Target, a DUF4440 domain-containing protein from Pseudomonadota: MTLQALQAAVADLNLRWDAAFNRGDAAALAALYDEQGAVLPAGGNAALGSAQIEALFAGAIDQGLHNHRIEQHAVIGDSEVATQRGRWSAQANGEGGLQTFSGHLTMVYRRQPDRSWRLITHIWN

Starting nanobody: DVQLVESGGGLVQPGGSLRLSCAASGFTFSDYNMGWFRQAPGKEREFIGAISSLILLKFYAVSVKGRFTISRDNSKNTLYLQMNSLRPEDTAVYYCAALKGKQLSRRDVDYWGQGTLVTVSS

The target site combines helical residues (A55, L56, A60, D62, Q63), strand residues (A92, N93, Q99, F101, W124) and loops (P41, G43 to N45, G64, L65, G94 to G96). Both chains are numbered sequentially, without an antibody scheme. Below, residues belong to the nanobody unless marked as the target's. Every structure and outcome here is a prediction, and none rests on a binding measurement. Each step mutates the parent, meaning the best design so far.

## Step 1

What happens when F59W+G101Y introduces two larger side chains?

The variant is predicted to bind worse. In the parent, F59 of CDR2 rests on target A92 and F101, while G101 of CDR3 grazes target Q63. The bigger rings may crowd the interface, but the variant cannot be placed reliably enough to tell.

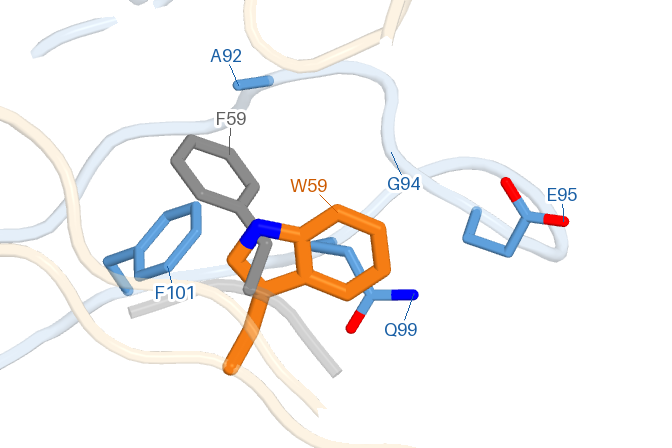
F59W near target A92, Q99 and F101, with the old side chain gray, the new one orange and target residues blue. The close-ups each come from a single predicted structure, whose polar contacts are dashed; the text counts only contacts that most of the models share.

## Step 2

How does I55T+R106S fare?

The modelled interface deteriorates, and the binding arrangement becomes uncertain. I55 of CDR2 sits against target L56, A60 and W124, whereas R106 of CDR3 has no steady partner. Bringing threonine's hydroxyl to that nonpolar patch is a plausible cost, though neither mutation is tested alone.

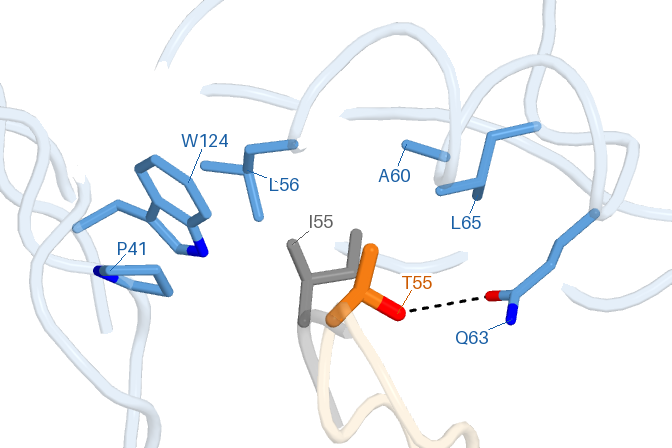
I55T beside target L56, A60 and W124.

## Step 3

What does N33Q+L56T do?

Predicted binding is worse. N33 of CDR1 hydrogen-bonds to target Q63, and L56 of CDR2 covers target G43 and G44. Glutamine lengthens the amide's reach and threonine offers less nonpolar surface. Either could matter, as the new contacts are unresolved.

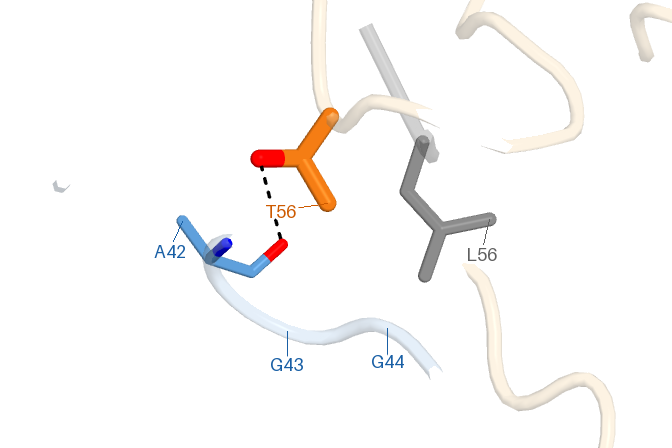
L56T beside target A42, G43 and G44.

## Step 4

How does the interface respond to L57Y+R106H?

It deteriorates in the model, leaving no dependable pose. L57 of CDR2 nestles against target L65 and F101, where a longer, hydroxyl-bearing ring may fit poorly. R106 has no lasting contact to lose, although its replacement could still contribute.

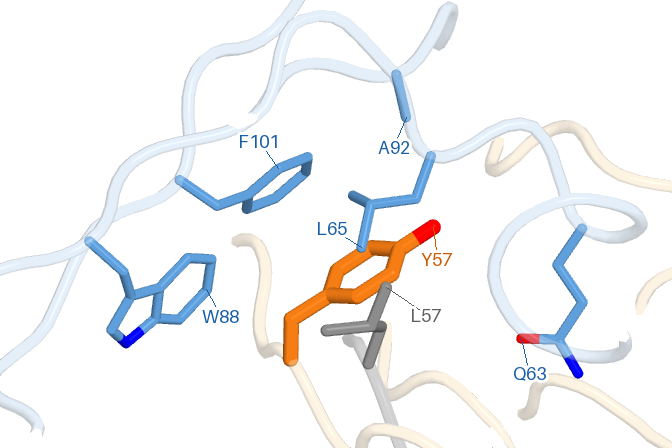
L57Y near target L65, W88 and F101.

## Step 5

What follows from N33H+S52G+S105H, one mutation in each CDR?

Predicted binding is about the same, so the parent stays. H33 trades the hydrogen bond with target Q63 for one with target D62, while still touching the former. Positions 52 and 105 only brush target Q63 and E95, respectively, before and after. Elsewhere, F59 meets target Q63 and K102 gains a backbone hydrogen bond with target D62, but L56 leaves target G43. Gains and losses may cancel.

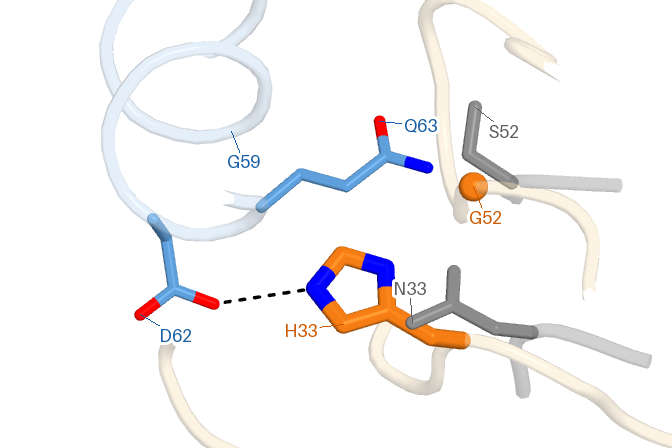
N33H+S52G near target G59, D62 and Q63.

## Step 6

What is the effect of L54R+I55V in CDR2?

This pair is predicted to bind worse, with no clear placement on the target. L54 lies against target G59, where arginine would add length and charge. Valine is one carbon smaller than isoleucine and may cover target L56, A60 and W124 less fully.

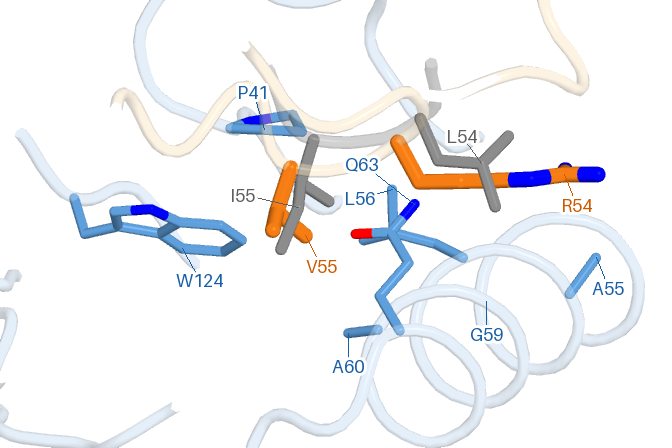
L54R+I55V near target L56, G59, A60 and W124.

## Step 7

How does N33T+L57M compare with the parent?

The modelled interface deteriorates. Threonine may be too short to keep the hydrogen bond from position 33 to target Q63, and flexible methionine may sit less snugly than leucine on target L65 and F101. Without a trustworthy pose, both remain inferences.

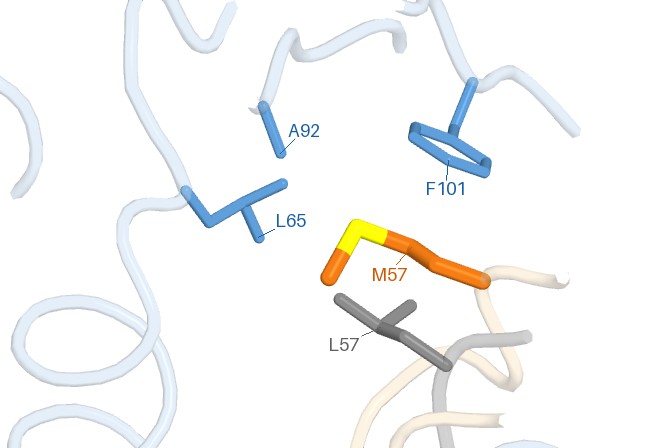
L57M beside target L65, A92 and F101.

## Step 8

What comes of N33P+F59L?

The variant is predicted to bind far worse, and its contacts cannot be assigned. Proline removes the amide that bonds to target Q63 and constrains the CDR1 backbone. Leucine removes the aromatic ring lying on target A92 and F101. The two losses may add up.

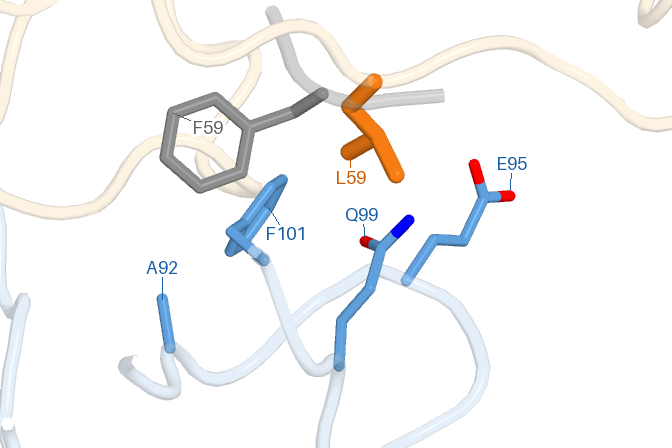
F59L near target A92, Q99 and F101.

## Step 9

Where does L57A+K102N+R106N lead?

The modelled interface deteriorates sharply, with no reliable pose. Alanine lacks most of the side chain that meets target L65 and F101, and neutral asparagine cannot keep the salt bridge from K102 of CDR3 to target D62. These seem likelier causes than the change to R106, which has no steady partner.

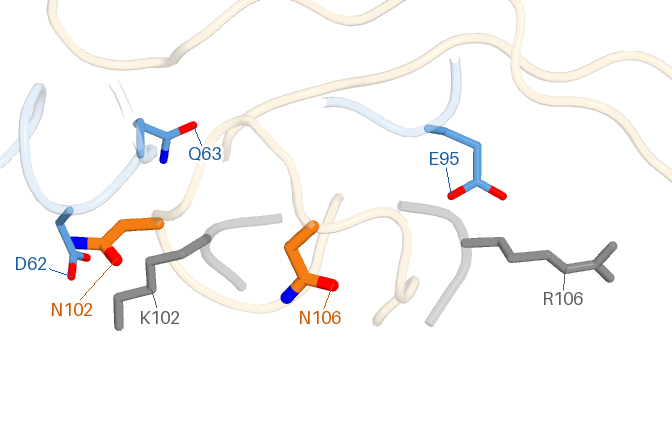
K102N+R106N near target D62, Q63 and E95, with the variant laid onto the parent's pose.

## Step 10

What happens with N33S+K102Y?

Binding is predicted to be worse. Serine shortens the side chain that reaches target Q63, and tyrosine lacks the positive charge that pairs with target D62. The variant's position is uncertain, so it is unclear whether either hydroxyl finds a partner.

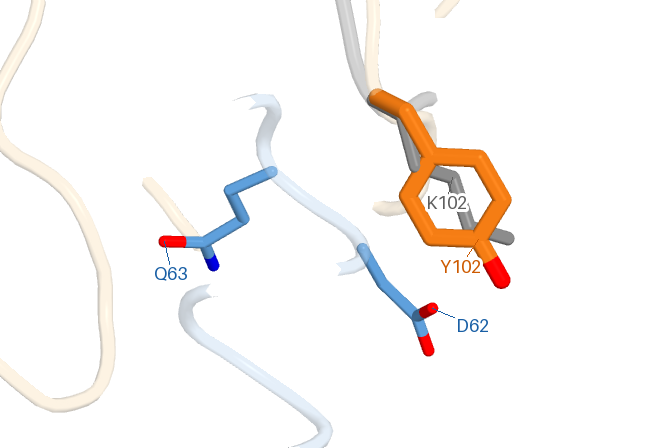
K102Y beside target D62 and Q63.

## Step 11

How does G101R+R106N in CDR3 fare?

It is predicted to bind far better and becomes the parent. Direct contacts do not explain this: G101 only grazes target Q63, and R101, R106 and N106 hold no steady contact.

Elsewhere, S53 gains a hydrogen bond to target Q63, Q103 bonds to the backbone of target D62, and L104 pairs backbone to backbone with target Q63. Packing is lost between I55 and target A60, and between K102 and target D62. Replacing flexible glycine may favor a different loop shape, but the two mutations share the credit.

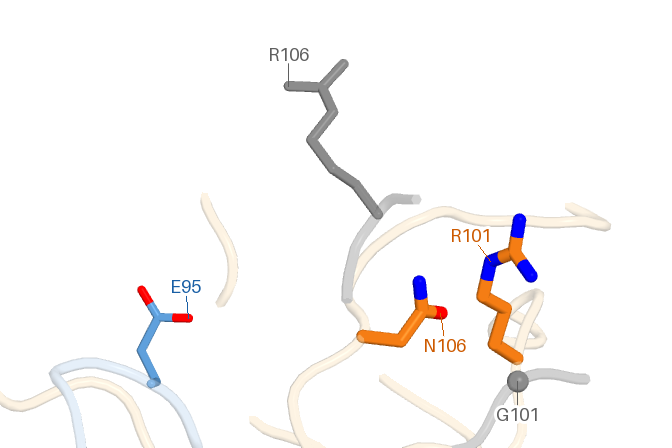
G101R+R106N with target E95.

## Step 12

What does L56F+R107H do to this parent?

The modelled interface improves, and both mutations are carried forward. L56 touches target G43 in the parent, while F56 spans target G43 and G44. Glycines leave their backbone exposed, which plausibly suits a flat ring. In CDR3, H107 replaces a salt bridge to target E95 with a hydrogen bond and packing. I55 also reaches target P41.

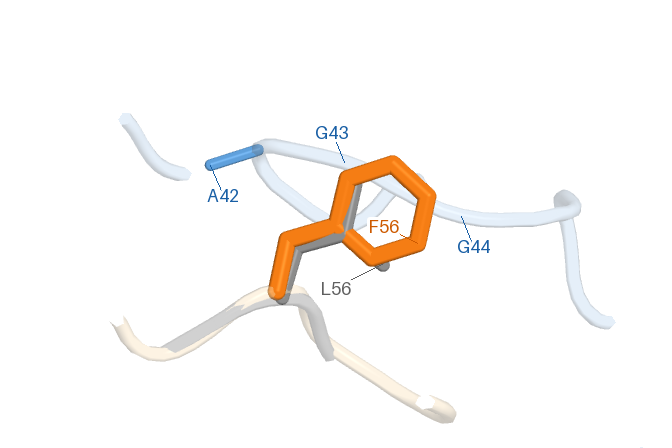
L56F beside target A42, G43 and G44.

## Step 13

What is the result of F56L+V109A?

Predicted binding is far worse. Leucine still touches target G43 and G44, and position 109 of CDR3 has no steady contact either way. F59 gains target A92, but S53 and L54 lose their interactions with target Q63, and Q103 loses its bond to target D62. The ring may help seat the neighboring residues.

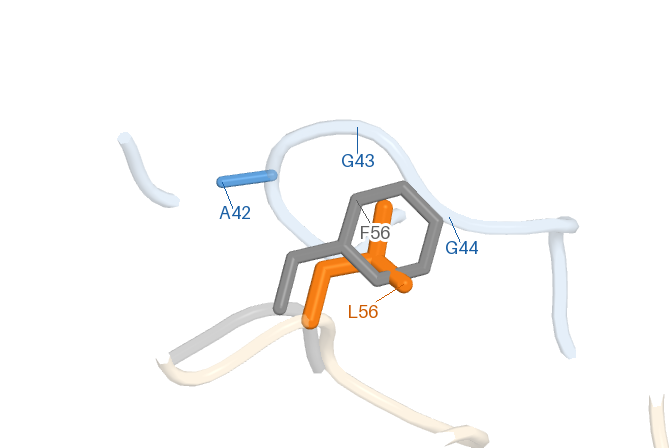
F56L beside target A42, G43 and G44.

## Step 14

How does the design respond to L54T+L57V+S105M?

The modelled interface deteriorates greatly, and no convincing pose emerges. In the parent, L54 meets target G59 and Q63, L57 meets target F101, and S105 lies against target N93 with a backbone hydrogen bond. The shorter CDR2 side chains may leave gaps, while methionine may crowd CDR3.

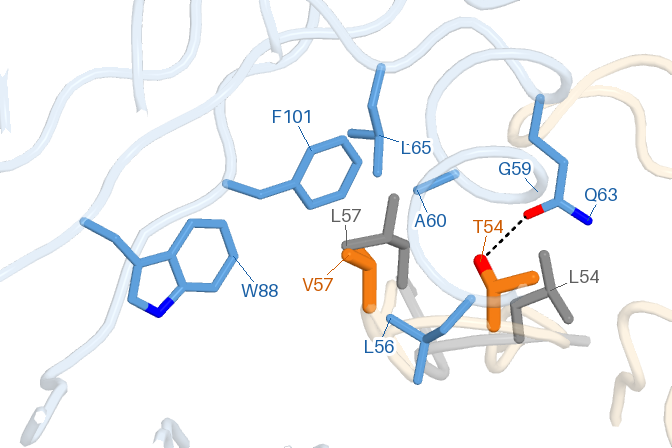
L54T+L57V near target G59, Q63, L65 and F101.

## Step 15

What follows from F56L+D108N?

The variant is predicted to bind far worse. Position 56 stays on target G43 and G44, and position 108 of CDR3 has no regular partner before or after, yet the pose shifts. L54 leaves target G59 and Q63, and F59 leaves target G94. New packing on target A60 and A92 and a salt bridge from R101 to target D62 apparently fail to compensate.

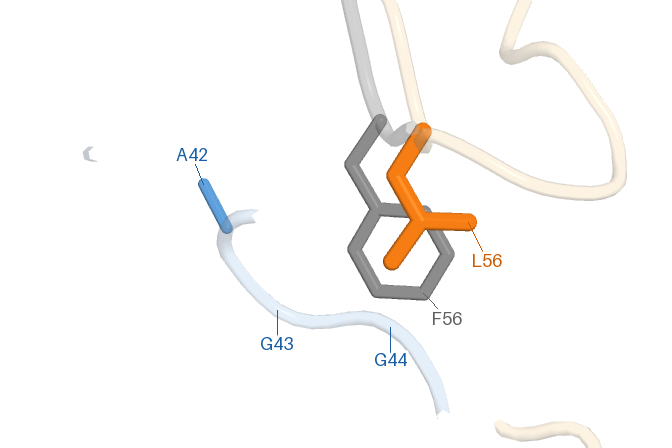
F56L with target A42, G43 and G44.

## Step 16

How does F56L+S105T+H107R compare?

The modelled interface deteriorates markedly. L56 keeps target G43 but loses target G44, and I55 parts from target P41. T105 touches target N93 without serine's backbone hydrogen bond. R107 merely skims target G94 and E95, giving up histidine's hydrogen bond to the latter. Any of these losses could contribute.

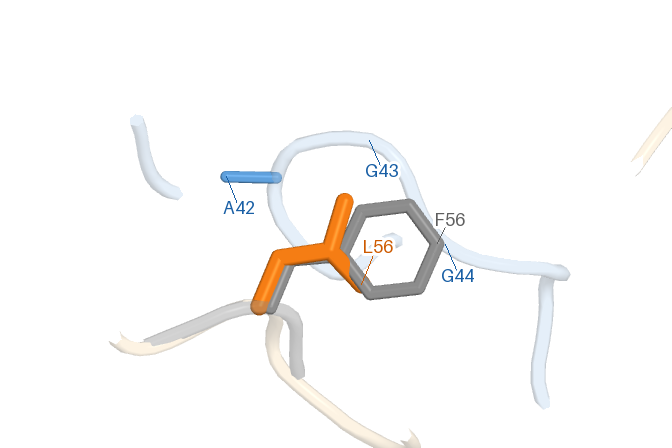
F56L next to target A42, G43 and G44.

## Step 17

What does S53D+L54I do in CDR2?

It is predicted to bind far worse, although local contacts explain little. D53 keeps the hydrogen bond to target Q63, and I54 keeps target G59 while exchanging target Q63 for target L56. F59 gains target A92, and S105 loses its backbone bond to target N93. A new negative charge near the acidic target D62 may be unfavorable.

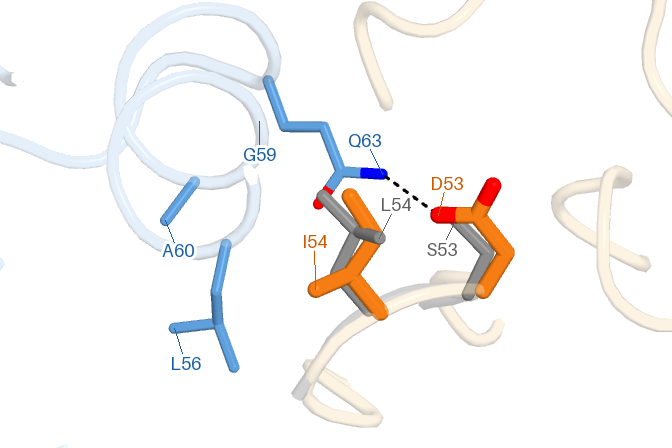
S53D+L54I near target L56, G59 and Q63.

## Step 18

What happens with H107R+D108N+V109A?

The modelled interface improves, and all three mutations are kept. R107 gives up histidine's contacts with target E95, and none of the new residues steadily touches the target, so the benefit is probably indirect. As the pose shifts, S52 and L57 meet target Q63 and F59 meets target A92. N33 and S53 lose their hydrogen bonds to target Q63, and L54 leaves target G59. A more positive CDR3 may suit this acidic site.

Each of these mutations accompanies F56L in one of steps 13, 15 and 16, which points to the missing ring as the likely cause of those declines.

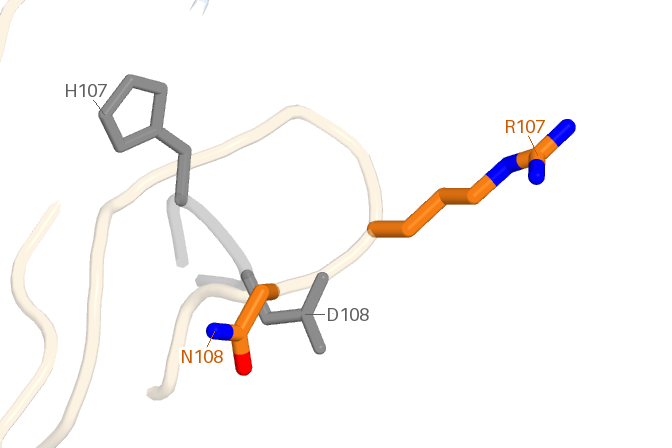
H107R+D108N with the old binder laid onto the new pose and no target residue close enough to draw.

## What this target wants

The best design comes from step 18. It carries L56F+G101R+R106N+D108N+V109A and is predicted to bind far better than the start, with a confidently modelled interface.

Its sequence: DVQLVESGGGLVQPGGSLRLSCAASGFTFSDYNMGWFRQAPGKEREFIGAISSLIFLKFYAVSVKGRFTISRDNSKNTLYLQMNSLRPEDTAVYYCAALKRKQLSNRNADYWGQGTLVTVSS

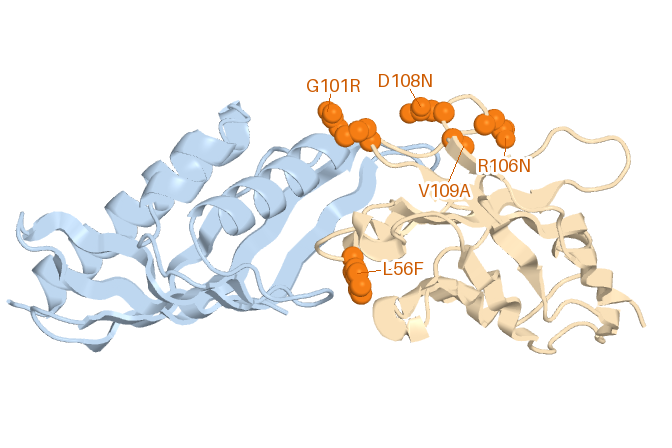
The final complex, with the target pale blue, the nanobody pale orange and side chains that differ from the start as orange spheres.

The predictions favor a nonpolar CDR2: I55 on target P41, L56 and W124, an aromatic F56 over target G43 and G44, L57 on target L65 and F101, and F59 on target A92, Q99 and F101. The framework adds F47 against target E95 and a backbone hydrogen bond from Y60 to target Q99.

In CDR3 they favor positive and polar residues. R101 and K102 form salt bridges with target D62, Q103 hydrogen-bonds to the backbone of target Q63 and N93, and S105 rests on target E95. Positions 106 to 109 may act through loop shape or charge.

The predictions disfavor variants that shrink the nonpolar residues at 55 to 57 or 59, place larger rings at 57 or 59, remove the charge at 102, or add an acid at 53. Because every step combines mutations, these single-position preferences remain inferences.